# Side-chain chemistry at a minibinder interface with Cohnella RelE

A leucine on a loop of the target, surrounded by side chains from two binder helices, is the most distinctive residue of this site. The target is RelE, the mRNA-degrading endonuclease of a RelBE toxin-antitoxin system from Cohnella, and the binder is a helical miniprotein of 90 residues. Every structure described here is computed, and every outcome is inferred from those models without experimental measurement.

Target sequence: MYSVRFSSKRVEKEVKCLEKKDRVIAEAVFEELMKEPRPAKYQYEQLLCNSVVKKLKAGRVRIFYMINENLKEIVVGRVCYRTSNTYQCEPSSWFRGVVA

Starting binder sequence: GLKAKIAELGRRMVKLKGMAKAAKAARKALKGTKKLRRMARDARRELRANKRLNREIVAMGKDDPEVQKLMKSVAMEIDKLDDEIDDAEQ

This is the structural model for those sequences.
Amino acid sequence: MYSVRFSSKRVEKEVKCLEKKDRVIAEAVFEELMKEPRPAKYQYEQLLCNSVVKKLKAGRVRIFYMINENLKEIVVGRVCYRTSNTYQCEPSSWFRGVVA
Amino acid sequence: GLKAKIAELGRRMVKLKGMAKAAKAARKALKGTKKLRRMARDARRELRANKRLNREIVAMGKDDPEVQKLMKSVAMEIDKLDDEIDDAEQ
């Protein structure tokens, strides 16, 4: 099984800012990622602009994460709703300080 | 060649931006309809075509730093349009 962690406390705050029903969805996604980092039950894909970042769609929620295969670790770098300003920063900035 | 593919991507990006804008403009009047879903589906099909072409150009220009820089910028725009198309459907 994989461990799931947040890249920083910012991500924890992002999850807490979701509406209650959407927070439940996000937490279910984190549990599924522990079992299967490339889950078939969700729509997920690599970002075009940064191929190591996975984008997972669960209802209105978007979860962006990286997979560290060597450490069997999922690092969640962003949790948000659909928004036109998601990519104001290059996505690697969401993972600042994370060891490969 | 590589320059021809870059030009083709430019034309396809203009088309994609137009499709995303049209879906966004129509959202309020057409929410929940088959027509809006069809508009979004067509935009997503074009989005996937643009993604494929971007990847192809990146591969063809793997040793050209200017091509890599240009395609990174385009890729960020494509990822943004992906979200805008999703948002238009809501």

In the starting model, that leucine, L48, lies against K51, N54 and R55 of binder helix 2 and A75, I78 and D79 of helix 3. Further along helix 3, aspartates face the target's basic strand residues K55, K57 and R62. Each mutant is made from the running best, initially the starting design, and judged against it.

## The L48 loop and the neighboring strands

The first mutant combines N54H and D79E. Binder N54 rests against target L48, while D79 touches L47, L48 and Y87 and hydrogen-bonds to the backbone of L48 and C49. Predicted binding is essentially unchanged, and the starting design stays. H54 still touches L48. E79 gains a salt bridge to target K55, but gives up the C49 hydrogen bond and approaches the like-charged E45. These effects may balance, or the two replacements may offset each other.

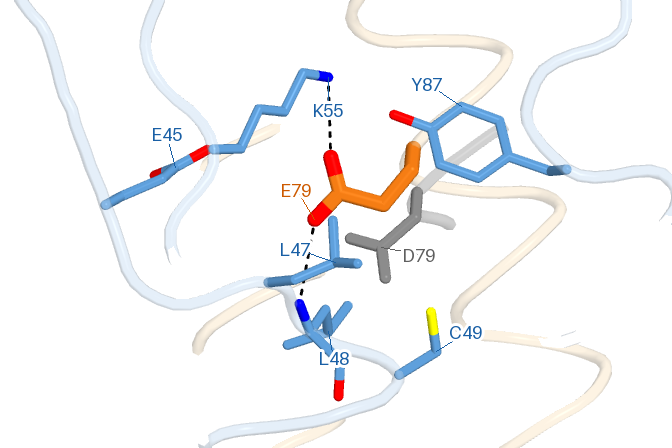
D79E beside target E45, L47, L48, C49, K55 and Y87, with the old side chain in gray, the new one in orange and target residues in blue. Dashes in these pictures mark polar contacts in a single prediction; only those that persist from model to model count as bonds in the text.

A43F and V58S alter two helix 2 positions that have no persistent contact with the target. The calculation disfavors the pair. Neither new side chain engages RelE, and the contact shifts elsewhere offer no clear explanation. A bulky ring or the loss of a hydrophobic valine could disturb the binder's own packing.

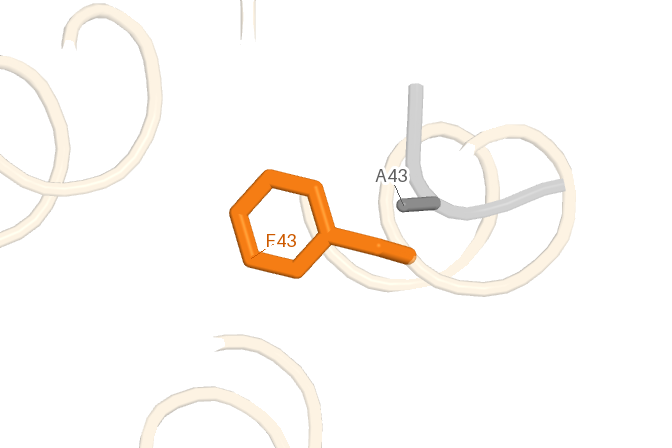
A43F on the binder, with no target residue near enough to be drawn.

D83Q replaces a helix 3 aspartate that forms a salt bridge with target K55 and lies against Y87. This mutant is predicted to bind more weakly. Glutamine loses both interactions and instead hydrogen-bonds to the backbone of target R82, apparently a poor exchange for a negative charge beside a basic surface.

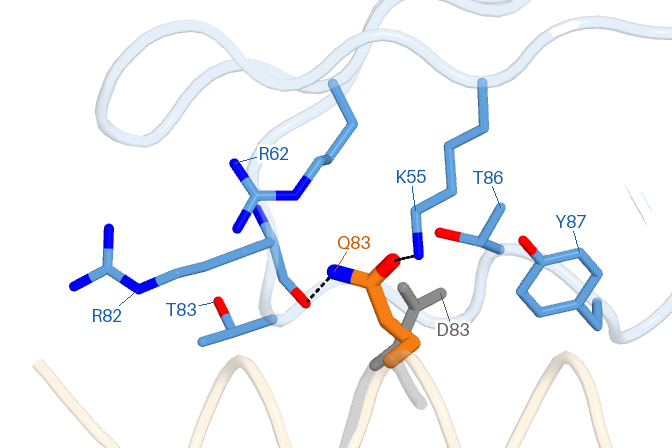
D83Q among target K55, R62, R82 and Y87.

D79E is next made alone, lengthening the aspartate that touches target L47, L48 and Y87 and bonds to the loop backbone. The mutant is predicted to bind more tightly and becomes the running best. E79 keeps the packing and the L48 hydrogen bond, while its extra methylene lets it pair with target K55. Nearby, binder D83 gains a salt bridge to R62, and both D83 and D87 meet R82. These gains probably outweigh the lost C49 hydrogen bonds and the proximity of E45. By comparison, N54H appears to cancel the benefit in the first mutant.

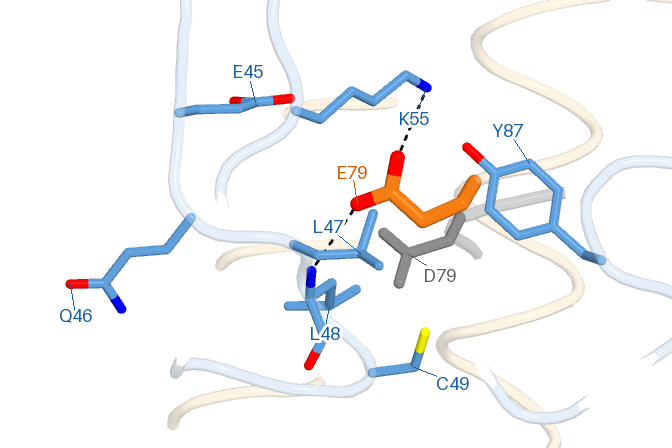
D79E with target residues E45 through C49, K55 and Y87.

N54F with E79D places a ring where binder N54 touches target L48, and shortens the glutamate that links the L48 backbone to K55. The combination is strongly disfavored by the calculation. D79 recovers the C49 hydrogen bond but loses K55. F54 touches L48, while binder K51 and R55 no longer do. The reversion presumably accounts for part of the loss, and a ring at position 54, whether phenylalanine or histidine, may fit poorly beside the leucine.

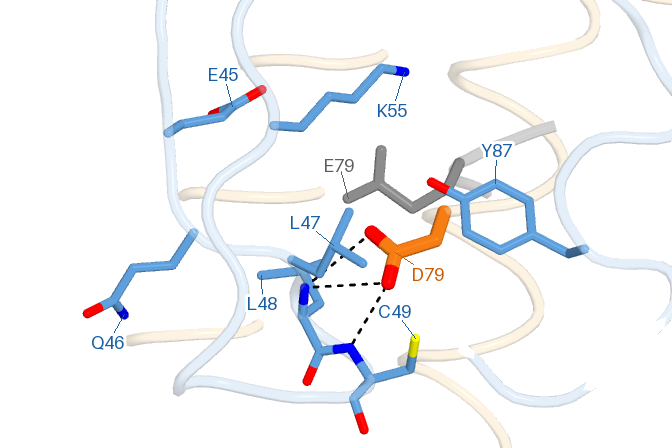
E79D near target E45, L47, L48, C49, K55 and Y87.

## The R82–Y87 loop and the basic patch

I57V and K80Q are introduced together. Binder I57, in helix 2, has no lasting target contact, and K80, in helix 3, only grazes Y87. The calculation favors this mutant, so both replacements join D79E in the running best. V57 remains out of contact, whereas Q80 settles against target Y87 and hydrogen-bonds to the backbone of S84. A neutral amide plausibly suits this loop, so close to the basic patch, better than lysine does, although a contribution from I57V cannot be excluded.

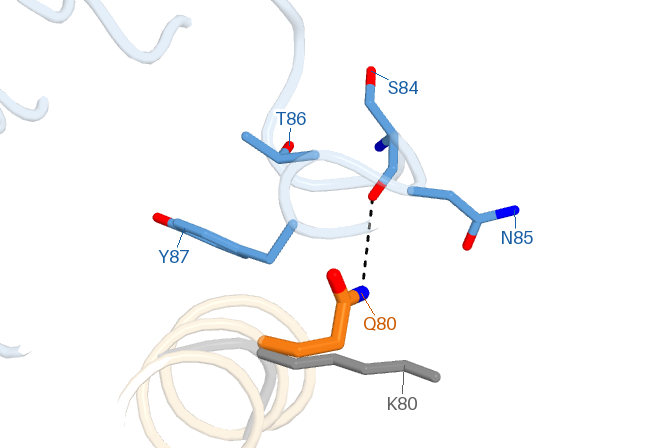
K80Q alongside target S84, N85, T86 and Y87.

D83E extends the aspartate that now bridges target K55 and R62 and lies against R82. Much weaker binding is predicted. E83 retains both salt bridges, but leans on R62 in place of R82. So modest a change in contacts hardly explains the size of the loss, though it suggests that side-chain length matters here as well as charge.

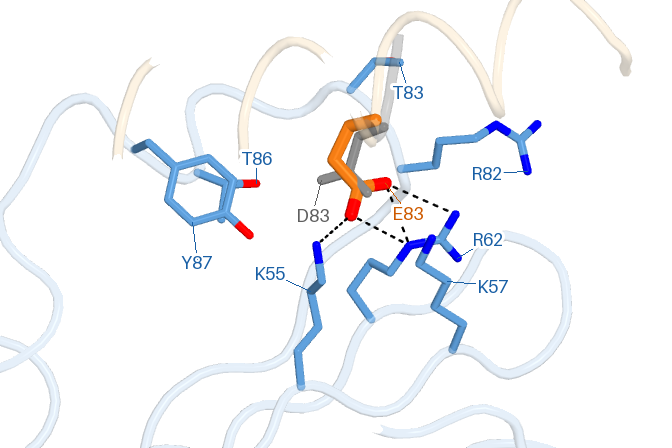
D83E surrounded by target K55, K57, R62, R82 and Y87.

Q80R and D83Y replace the glutamine bonded to target S84 and the aspartate paired with K55 and R62. Together they are expected to hurt binding severely. The modelled complex has no reliable arrangement, so new contacts cannot be assigned. Adding a positive charge and exchanging an acid for a large ring could each be unwelcome near a basic surface.

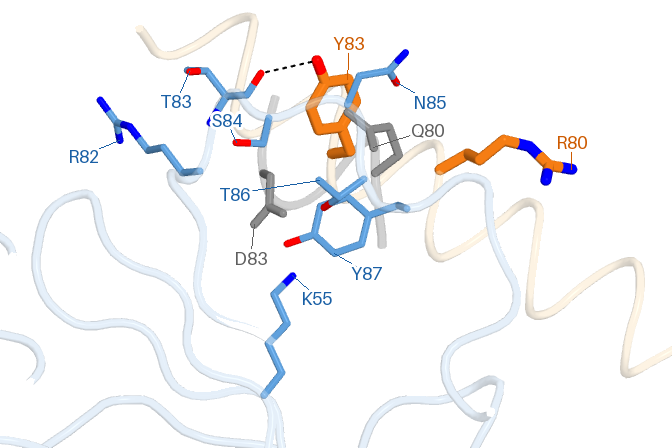
D83Y and Q80R with target K55 and residues R82 through Y87.

## The acidic face of helix 3

E79L and D87L exchange two acids for leucines. In the running best, E79 links the target's L48 loop to K55, and D87, near the end of helix 3, forms a salt bridge with R82 and touches T83. The mutant is predicted to bind more weakly. L79 lies against K55 and Y87, and L87 against R82, but their salt bridges and the L48 hydrogen bond are gone. Nonpolar contact, with a new hydrogen bond from binder D83 to target Y87, may compensate in part.

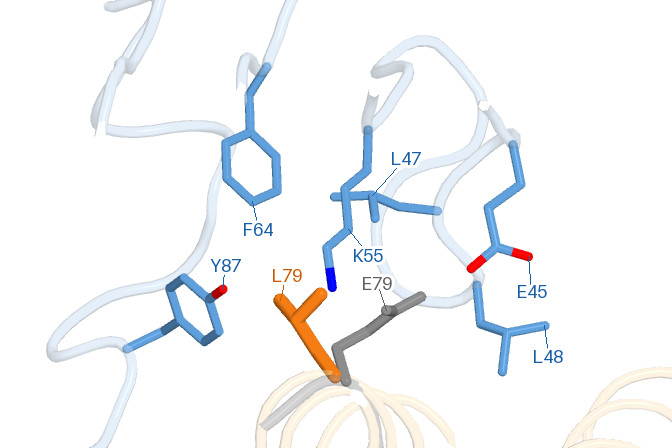
E79L amid target E45, L47, L48, K55, F64 and Y87.

The same acids, partners of target K55 and R82, next undergo the replacements E79A and D87Q. The calculation disfavors this pair by a wide margin. A79 reaches only Y87, and Q87 scarcely brushes R82. The penalty may exceed that of the leucines because the charges disappear with little packing left in their place.

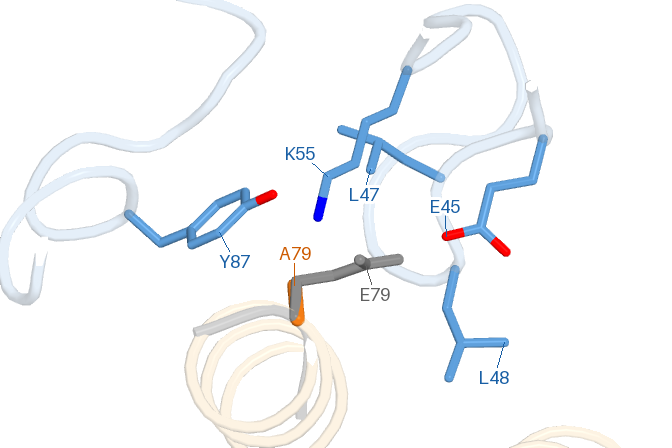
E79A opposite target E45, L47, L48, K55 and Y87.

D87Q alone changes only the aspartate that contacts target R82 and T83. It is expected to hurt binding greatly. Glutamine still lies against R82, but has neither the salt bridge nor the T83 contact, and a new hydrogen bond from binder Q80 to the T83 backbone does not rescue it. With E79 intact, the result points to a substantial role for aspartate at position 87.

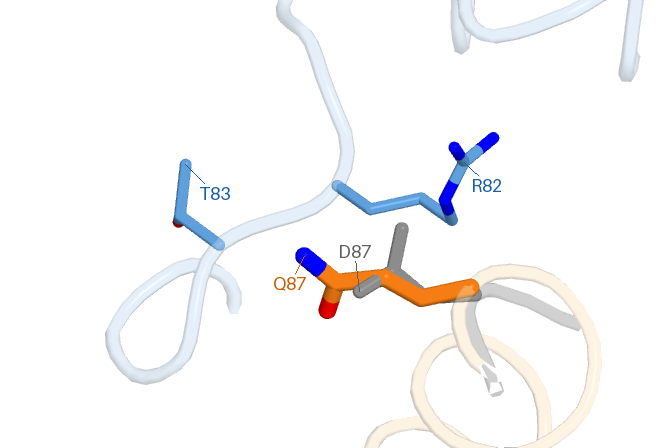
D87Q next to target R82 and T83.

E79P places proline within helix 3, where glutamate touches target L47, L48 and Y87 and pairs with K55. The prediction is for far weaker binding. Proline retains L47 and Y87, and its backbone hydrogen-bonds to K55, but the salt bridge and the hold on L48 are lost. Lacking an amide hydrogen, proline may also strain the helix.

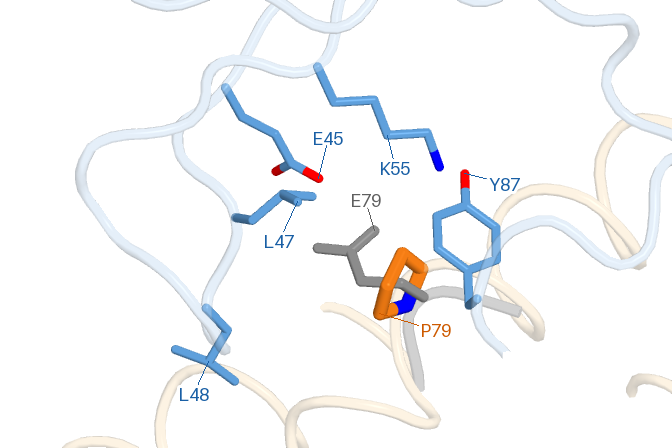
E79P in the vicinity of target E45, L47, L48, K55 and Y87.

I78F enlarges a helix 3 residue resting on target L48, and the accompanying D83N neutralizes the partner of K55 and R62. This mutant is heavily disfavored by the calculation. N83 still touches R82 but forms neither salt bridge. F78 meets L48, while binder E79 loses its packing and hydrogen bond there. Crowding at the leucine and loss of charge are both plausible causes, and this mutant cannot separate them.

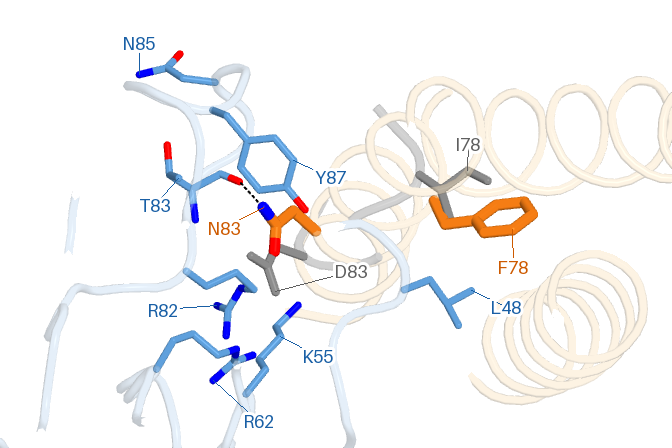
D83N and I78F with target L48, K55, R62, R82 and Y87.

D87N converts the aspartate paired with target R82 into an amide of nearly the same size. The mutant is predicted to bind much more weakly. N87 touches and hydrogen-bonds to R82, without the salt bridge or the T83 contact. Since both amides fare poorly regardless of length, negative charge is probably what this position supplies.

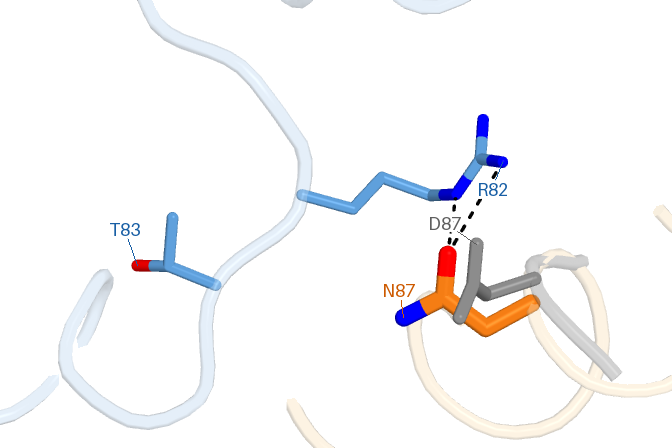
D87N beside target R82 and T83.

## The edge at C49 and E90

M76K introduces a charge where a helix 3 methionine nestles among target C49, Y87 and E90. The replacement is expected to hurt considerably. K76 keeps the C49 and Y87 contacts and forms a salt bridge with E90, yet neither it nor binder K72 is now packed against that glutamate. The ion pair may not repay the cost of placing a charge in partly nonpolar surroundings.

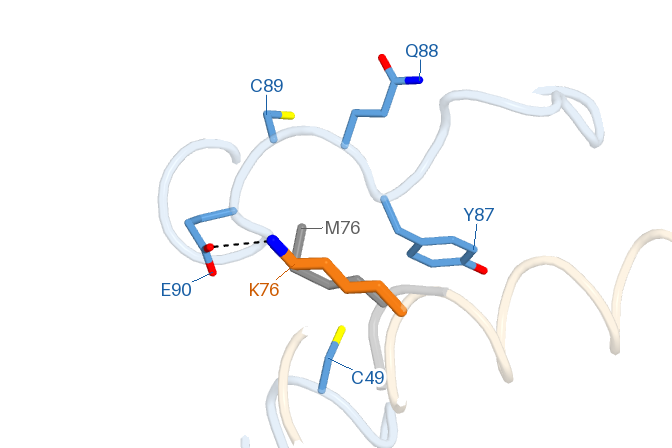
M76K among target C49, Y87, Q88, C89 and E90.

M76F and Q80M alter that same methionine and the glutamine that touches target Y87 and bonds to S84. The calculation strongly disfavors the combination. F76 contacts C49, E90 and P91 but leaves Y87, while M80 keeps Y87 without the S84 hydrogen bond. Either a poorer fit of the rigid ring or the missing polar interaction could be responsible.

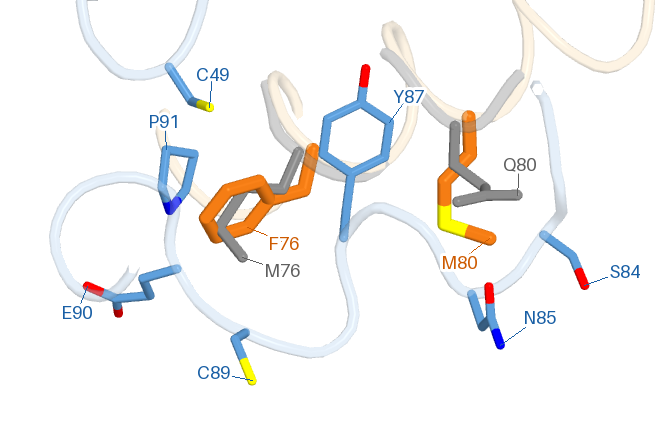
M76F and Q80M near target C49, S84, Y87, E90 and P91.

## The interface as a whole

The best design overall carries I57V, D79E and K80Q. It is predicted to bind far more tightly than the starting design, and its interface is modelled with confidence.

Final binder sequence: GLKAKIAELGRRMVKLKGMAKAAKAARKALKGTKKLRRMARDARRELRANKRLNREVVAMGKDDPEVQKLMKSVAMEIEQLDDEIDDAEQ

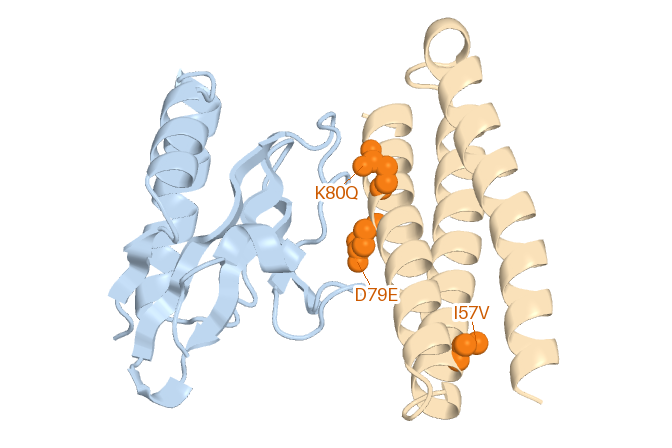
The final complex, with the target in pale blue, the binder in pale orange and side chains that differ from the start as orange spheres.

The predictions favor a binder that encloses target L48 and presents a precisely spaced row of acids to the adjoining basic surface. Binder K51, N54, R55, A75 and I78 surround the leucine, with K51 also pairing with target E45. Along helix 3, glutamate is preferred at position 79, where it spans the L48 backbone and K55. Aspartate is preferred at 83, between K55 and R62, and at 87, against R82. Binder D82 and D86 extend this network to K57, although neither is tested by replacement.

Beside the acids, the models favor flexible, nonpolar methionine at 76, against target C49, Y87 and E90, with binder K72 supplying the salt bridge to E90. Glutamine at 80 provides a hydrogen bond to the S84 backbone, though its benefit is seen only together with I57V. The predictions argue against neutralizing the acids at 79, 83 or 87, lengthening D83, and placing proline at 79 or lysine at 76. Aromatic rings at 54, 76 and 78 also warrant caution, on the weaker evidence of paired replacements.